An arginine sits on a helix of BioD, the ATP-dependent dethiobiotin synthetase from Verrucomicrobiota, putting a positive charge right beside a stretch of hydrophobic loop. That mixed surface is the target of a 72-residue minibinder. Every structure and effect described here comes from comparing computed predictions, and nothing is measured.

Target: MSLFITGTDTGVGKTYTAARLLQLLRASGESCAGMKPICCGDRRDAELLLTAGSDGLTIDEVNPVWLKTPAAPIVGSLMEKVDINVDHILAAFHSLQNRVEHVIVEGTGGWMVPIHRNYFVSDLAVAMKVPVLAVAYNRLGCLNHASLTVQSIRGYGLRCVGLVLNNAQETGDIAALTNADILRRILDVPLFCGLGENLTELPADWRLMLDSTIG

Starting binder: MTYEDYTDEELEDMANGKVFDLRFVANYTPEQREAAREFRKKLNEYYGDDGNGVHEFDRRVARRLLRKRRRR

Computed backbone of the complex, before any changes:
């Protein structure tokens, strides 16, 4: 199966979520590859995905576009005078699909990050024709960001298979205590806890989500 | 906390739409968890006590896990 992991914003835990998912799939004996189509700045996210997935892949297969400018892809493209070739990205994605059972794609930044003129991360997900898993940071503002993101995914005609709520390290925020309950009432989407470091197997809810995505 | 941490009785209740999902507040203090439980009561009253926030996906997870456990 293939899955697109997007965020409600930057820094919500997309790379961690993707890497843990890859590690747990691999631990179950399933072949898998992470993909970061576009890196902006360093390649650290792509290196983590490469390490977490199956052996025998290269960094260039995982990350076909590397912009050195630590800003949105459209900014890096203009400053570095590099055209972002979507057909090249799609070819890399399909090549991974032919190599492994599961491809986990991590988007750059949030859902509506501009890549080039009139082309956003969302358009890349549409071009890949994959279901989308949204990742959010469970804090004040999460209800708005998650609702906008999930509604936008569906507005593009893509299936939103779930919403991951990553808890803040520090507890006690009243929003964090209540966000999950509110989201269950206002959004028709499965909610997932983050994949912790101590897990040795995919939890039953994550397994069901992935099995339902295959079909 | 994962679904695997629930007892068979809790999973059965979740499959029937009856159990408060504790996974998202599991790492909080007992006082914070009680506050979350009290908030859920108010939320259920507000929505007319027509559910406990258990999504159909979660009911399927509970049923699938119960079937797996019972094969042992």
């Amino acid at each position: 199966m293939s899955l697109f992991i997007t965020g409600t914003d930057t820094g919500v835990g997309k790379t961690y979520t993707a890497a843990r998912l890859l590690q747990l799939l691999r631990a179950s004996g399933e072949s898998c590859a992470g993909m970061k189509p576009i890196c902006c700045g360093d390649r650290r996210d792509a290196e983590l995905l490469l390490t977490a997935g199956s052996d025998g892949l290269t960094i260039d297969e995982v990350n076909p576009v590397w912009l050195k400018t630590p800003a949105a892809p459209i900014v890096g493209s203009l400053m570095e005078k590099v055209d972002i070739n979507v057909d090249h990205i799609l070819a890399a994605f399909h090549s991974l699909q032919n190599r492994v059972e599961h491809v986990i794609v991590e988007g750059t930044g949030g859902w509506m990050v501009p890549i080039h003129r009139n082309y956003f991360v969302s358009d890349l997900a549409v071009a890949m024709k994959v279901p989308v898993l949204a990742v959010a940071y469970n804090r004040l503002g999460c209800l708005n960001h998650a609702s906008l993101t999930v509604q936008s995914i569906r507005g593009y005609g893509l299936r939103c298979v779930g919403l991951v709520l990553n808890n803040a390290q520090e507890t006690g925020d009243i929003a964090a205590l209540t966000n999950a309950d509110i989201l269950r009432r206002i959004l028709d989407v499965p909610l997932f806890c983050g994949l912790g470091e101590n897990l040795t197997e995919l939890p039953a809810d994550w397994r069901l989500m992935l099995d339902s995505t295959i079909g | 906390m994962t679904y695997e941490d629930y007892t068979d009785e809790e999973l059965e209740d979740m499959a029937n739409g009856k159990v408060f999902d504790l996974r998202f507040v599991a790492n909080y203090t007992p006082e914070q968890r009680e506050a979350a439980r009290e908030f859920r009561k108010k939320l259920n009253e507000y929505y007319g006590d027509d559910g406990n926030g258990v999504h159909e996906f979660d009911r399927r997870v509970a049923r699938r896990l119960l079937r797996k456990r019972r094969r042992r």

The arginine is the target's R184. In the starting model, the binder's F24 rests among the nearby hydrophobic residues, its second helix lies along target residues L177 to R185, and its third helix covers P190 and A204 to D211.

## Mutant 1

Y47→F/D58→E/V61→A/R64→E yields a binder predicted to grip the target less firmly than the starting design. F47 still leans on the target's R185, and the longer E58 gains a salt bridge to R184, along with contacts to P190 and the L191 backbone. The losses lie further along the third helix: A61 no longer reaches the target's A204 or L208, and E64 gives up the salt bridge to D211 and only grazes L208. These losses may outweigh the new bridge.

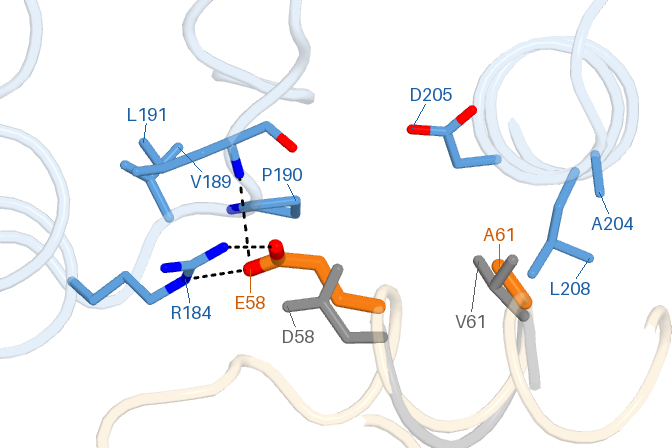
V61→A and D58→E near the target's R184, P190, A204 and L208, with old side chains in gray, new ones in orange and target residues in blue. The close-ups each come from a single predicted structure, whose polar contacts are dashed; a bond that most other predictions lack is treated as absent in the text.

## Mutant 2

For G51→A/D58→E, predicted binding is about the same. E58 again bridges to the target's R184, while position 51 loses its backbone hydrogen bond to R185. Gain and loss may cancel, or both may be small. The starting design stays in place.

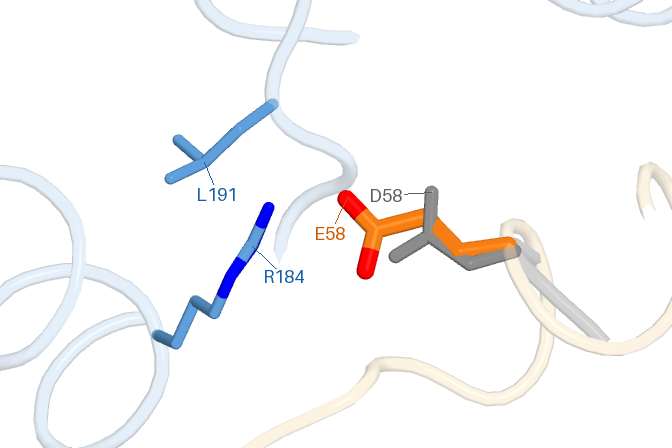
D58→E beside the target's R184 and L191.

## Mutant 3

With E4→K/Y47→F, modeled binding weakens. E4 lay against the target's P203 and hydrogen-bonded to the A204 backbone. Lysine does neither, and the binder's T2 also leaves P203. Since F47 keeps its contact with R185, a loosened N-terminus is the more visible explanation.

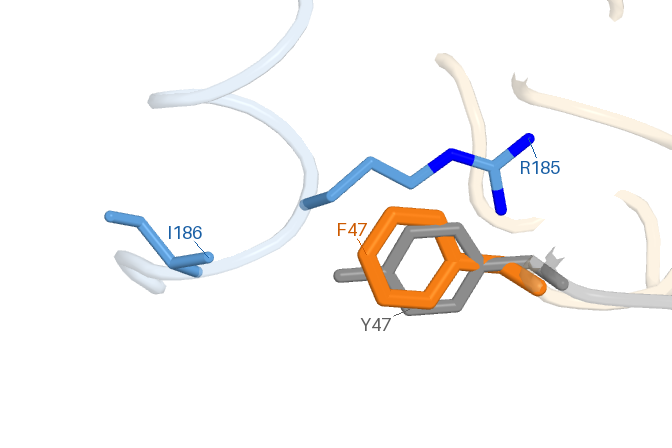
Y47→F beside the target's R185 and I186.

## Mutant 4

Next comes E4→L/Q32→R/A36→R/Y47→R, which is predicted to impair binding severely. The model cannot place this binder reliably, so there are no new contacts to read. Positions 32 and 36 were near the target's hydrophobic L177, and position 47 lay on the positive R185. Arginine could be awkward in either setting.

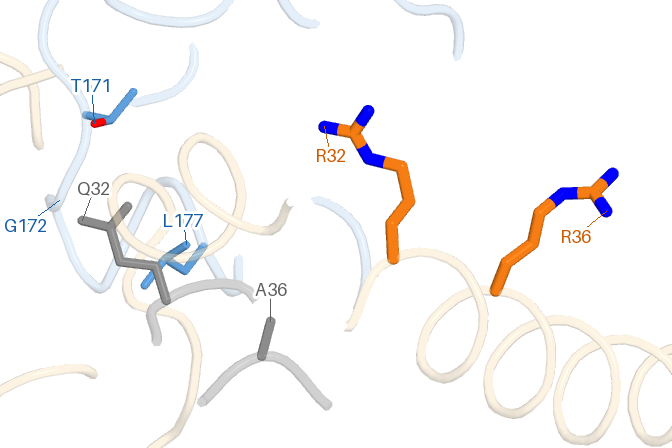
Q32→R and A36→R near the target's T171, G172 and L177, with the mutant laid onto the earlier design's pose.

## Mutant 5

The F24→M/F39→M mutant is expected to bind less avidly than the best design so far. F24 sat among the target's L165, A180, L191, F192 and C193. Methionine keeps most of these but loses L165 and a backbone hydrogen bond to N167. M39 holds on to T178 but loses I182. Flexible chains seem to cover these surfaces less fully than rings, and new polar contacts elsewhere do not compensate.

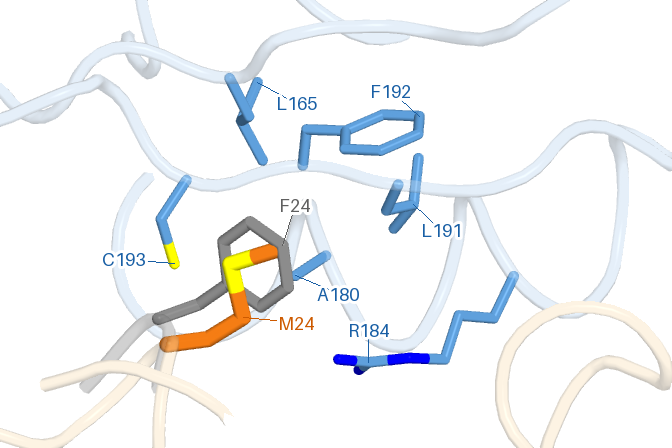
F24→M among the target's L165, A180, L191, F192 and C193.

## Mutant 6

Carrying F24→H/L43→V/V61→I/L65→Q, the binder is predicted to bind far worse, and its placement is uncertain. All four original side chains made packing contacts. A polar histidine in the hydrophobic pocket is one plausible cause, as is a shorter side chain facing the target's I182, but the effects cannot be separated.

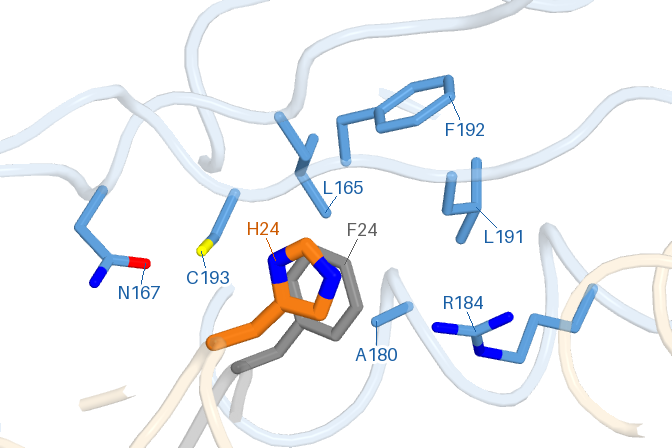
F24→H with the target's L165, A180, L191, F192 and C193 around it.

## Mutant 7

Y28→R/F39→A gives a binder with a looser modeled grip. R28 keeps the target's L177, trading contacts with T171 and A176 for hydrogen bonds to the A168 and E170 backbones. A39 loses I182 and hardly reaches T178, and the binder's L43 slips off D181. Removing the ring at 39 may leave the second helix poorly seated.

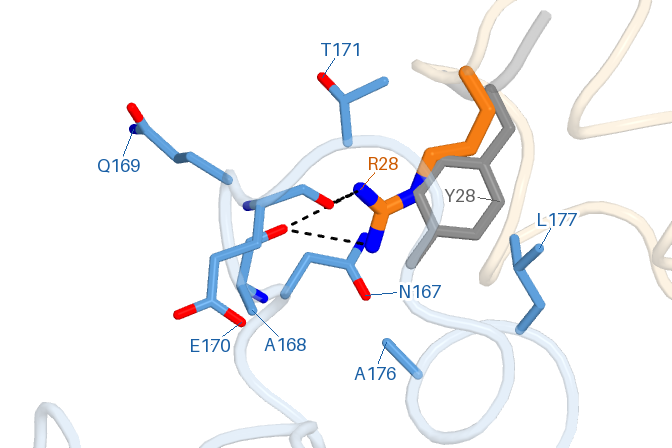
Y28→R near the target's A168, E170, T171, A176 and L177.

## Mutant 8

For N44→F/F57→M, computed binding is diminished. F44 touches the target's R185 but cannot offer the side-chain hydrogen bond that asparagine can. M57 keeps the hydrophobic contacts with P190, F192, L208 and M209 and loses D205. The binder's H55 also loses its hydrogen bond to D188, so the missing polar contacts may be the cost.

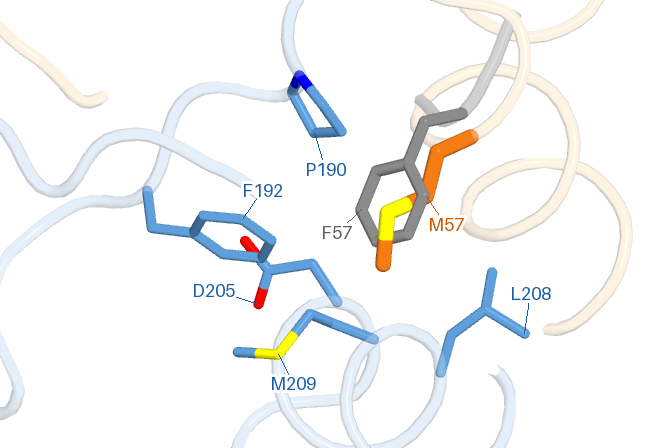
F57→M among the target's P190, F192, D205, L208 and M209.

## Mutant 9

With F24→R/Q32→L, predicted binding weakens. L32 touches the target's L177 just as glutamine did. R24 finds a salt bridge to D205 and a hydrogen bond to the L191 backbone, but abandons the hydrophobic pocket. Polar contacts appear to be a poor substitute for burying a ring there.

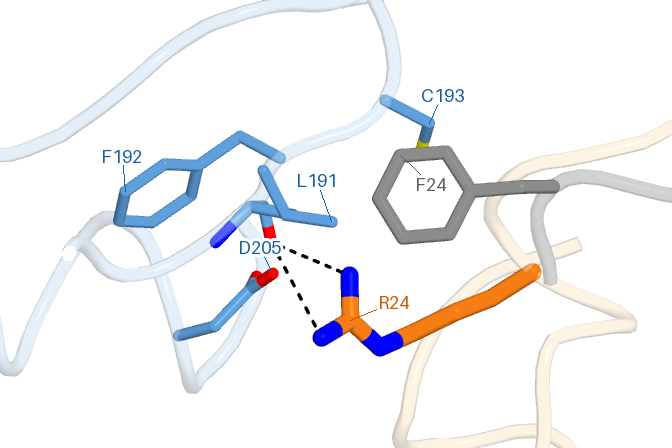
F24→R near the target's L191, F192, C193 and D205, with the old binder laid onto the new pose.

## Mutant 10

Modeling R23→M/D58→L leaves binding roughly unaffected. M23 stays on the target's C193, shedding both a salt bridge to D205 and a like-charge encounter with R184, which may offset each other. L58 makes no lasting contact, though D58 made little to begin with. The starting design remains the best so far.

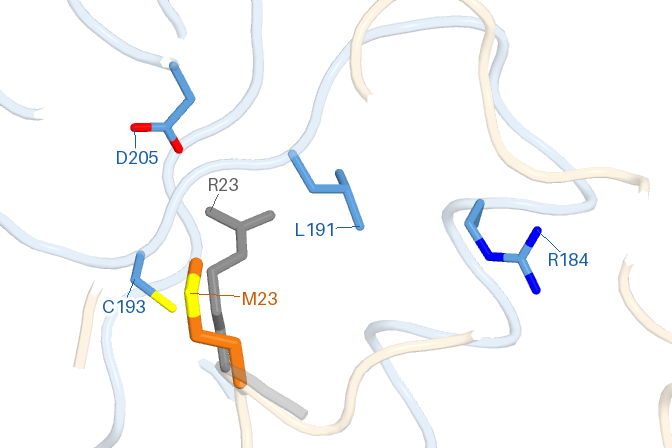
R23→M near the target's R184, L191, C193 and D205.

## Mutant 11

The G51→N/N52→T mutant is predicted to bind more avidly than the best design so far. N51 rests against the target's R185 in place of glycine's backbone hydrogen bond, while T52 has no stable contact. The binder's D49 gains a salt bridge to R185, but that bridge also appears in weaker mutants, so the contacts do not fully explain the gain. Both mutations carry forward.

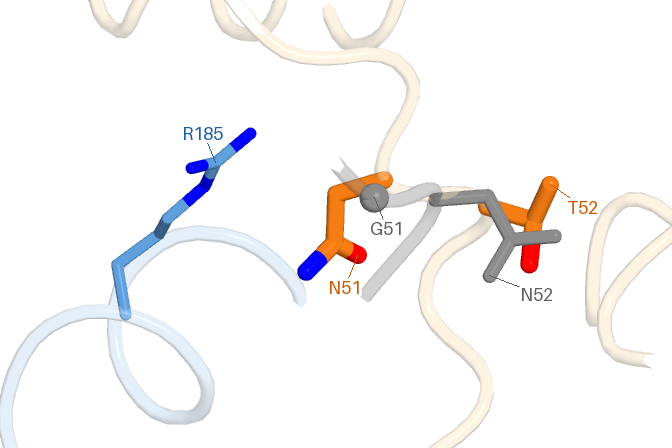
G51→N and N52→T beside the target's R185.

## Mutant 12

Carrying F20→L/D49→W/F57→I/V61→I, the binder is expected to bind far worse than mutant 11, and no dependable pose emerges. F20 had no regular contact, but tryptophan removes the charge that D49 offered the target's R185. Isoleucine, branched close to the backbone, may also fit poorly at 57 or 61 against L208.

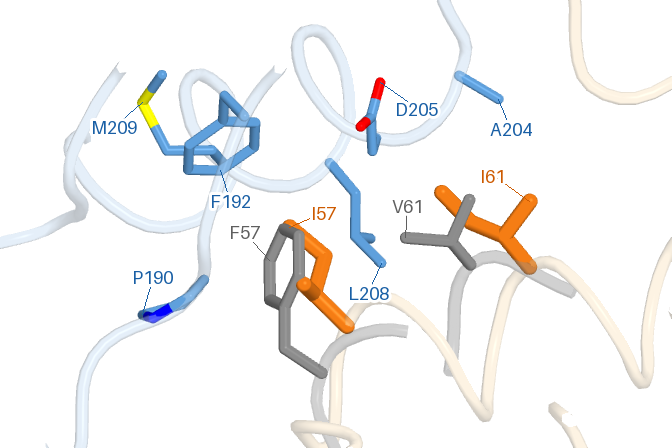
F57→I and V61→I near the target's P190, F192, A204 and L208.

## Mutant 13

L43→N/R60→I yields a binder predicted to hold the target less firmly than mutant 11. I60 gains a closer contact with the target's L208. However, where L43 sat against D181 and I182, the polar N43 only brushes I182 and R185, and the binder's N51 stops packing against R185. Losing the leucine looks like the larger effect.

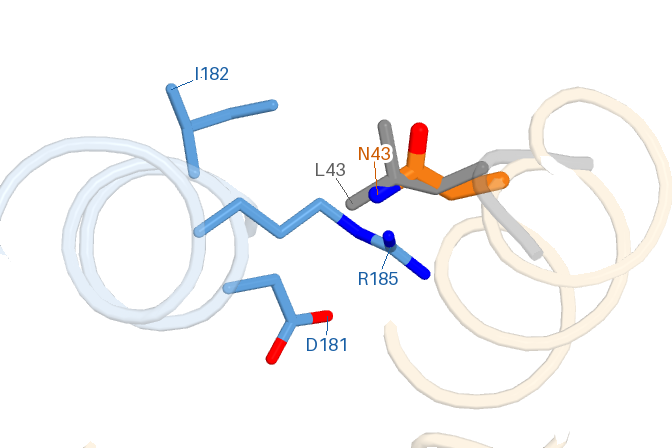
L43→N facing the target's D181, I182 and R185.

## Mutant 14

For Y28→A/R40→H/F57→L/D58→E, predicted binding is enhanced over mutant 11. H40 replaces a salt bridge to the target's D181 with a hydrogen bond and removes a positive charge near R184. E58 bridges to R184 and touches P190, and the binder's Y3 gains a hydrogen bond to R184. L57 keeps P190, L208 and M209 but loses F192 and D205, while A28 gives up most of tyrosine's contacts.

A more favorable environment around R184 may outweigh the lost packing, though E58 brought no net gain in earlier combinations. All four mutations carry forward.

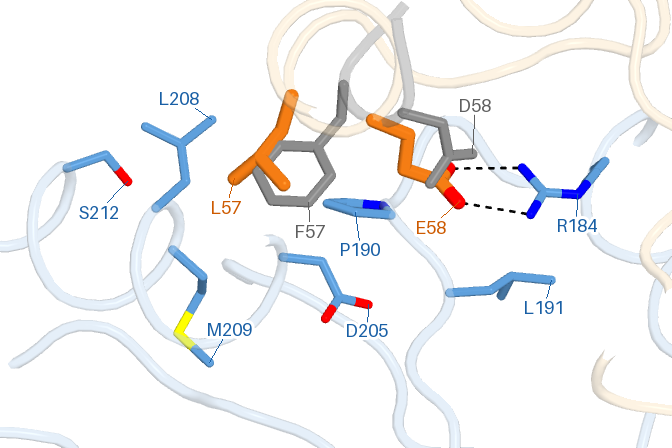
F57→L and D58→E near the target's R184, P190, L208 and M209.

## Mutant 15

With Y6→W/H55→T, modeled binding improves over mutant 14. Neither residue at position 6 makes consistent contact with the target, and the smaller T55 keeps V189 and P190 while losing D188. Elsewhere, the binder's E4 settles onto P203, R64 onto L208 and L65 onto A204, while D49 loses its salt bridge and R60 leaves L208. A small shift in seating may be responsible, as the direct contacts do not explain the gain. Both mutations are kept.

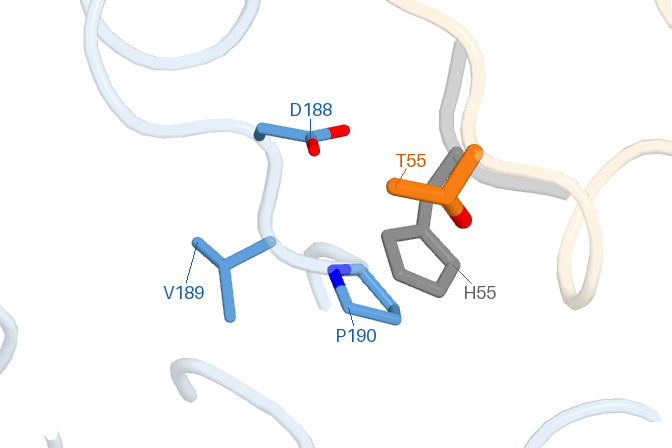
H55→T beside the target's D188, V189 and P190.

## What this target wants

Mutant 15 is the best design overall, with a confidently modeled interface and much stronger predicted binding than the start. It carries Y6→W/Y28→A/R40→H/G51→N/N52→T/H55→T/F57→L/D58→E.

Final binder: MTYEDWTDEELEDMANGKVFDLRFVANATPEQREAAREFHKKLNEYYGDDNTGVTELERRVARRLLRKRRRR

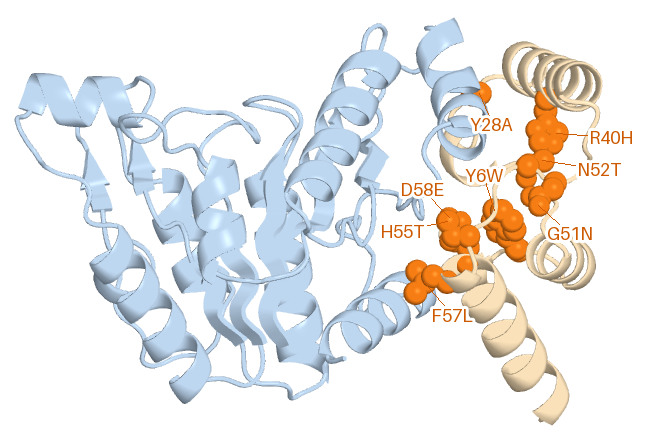
The final complex, with the target in pale blue, the binder in pale orange and side chains that differ from the start as orange spheres.

Mutations always came in groups, so each preference is an inference. The predictions favor hydrophobic anchors on the binder: phenylalanine at 24 against the target's L165, A180, L191 and C193, F39 and L43 over I182, and L57 and V61 against L208. A large ring is dispensable at 28, and leucine serves at 57.

Around those anchors, they favor polar partners: D21 and E58 for the target's R184, a neutral hydrogen-bonding residue such as H40 for D181, N44 and the 49–51 loop for R185, and E4 for the A204 backbone.

They argue against polar or charged residues at 24 and 43, shrinking 39 or 61, and reversing the charge at 4 or 64. Against this target, a new salt bridge is unlikely to make up for an emptied hydrophobic pocket.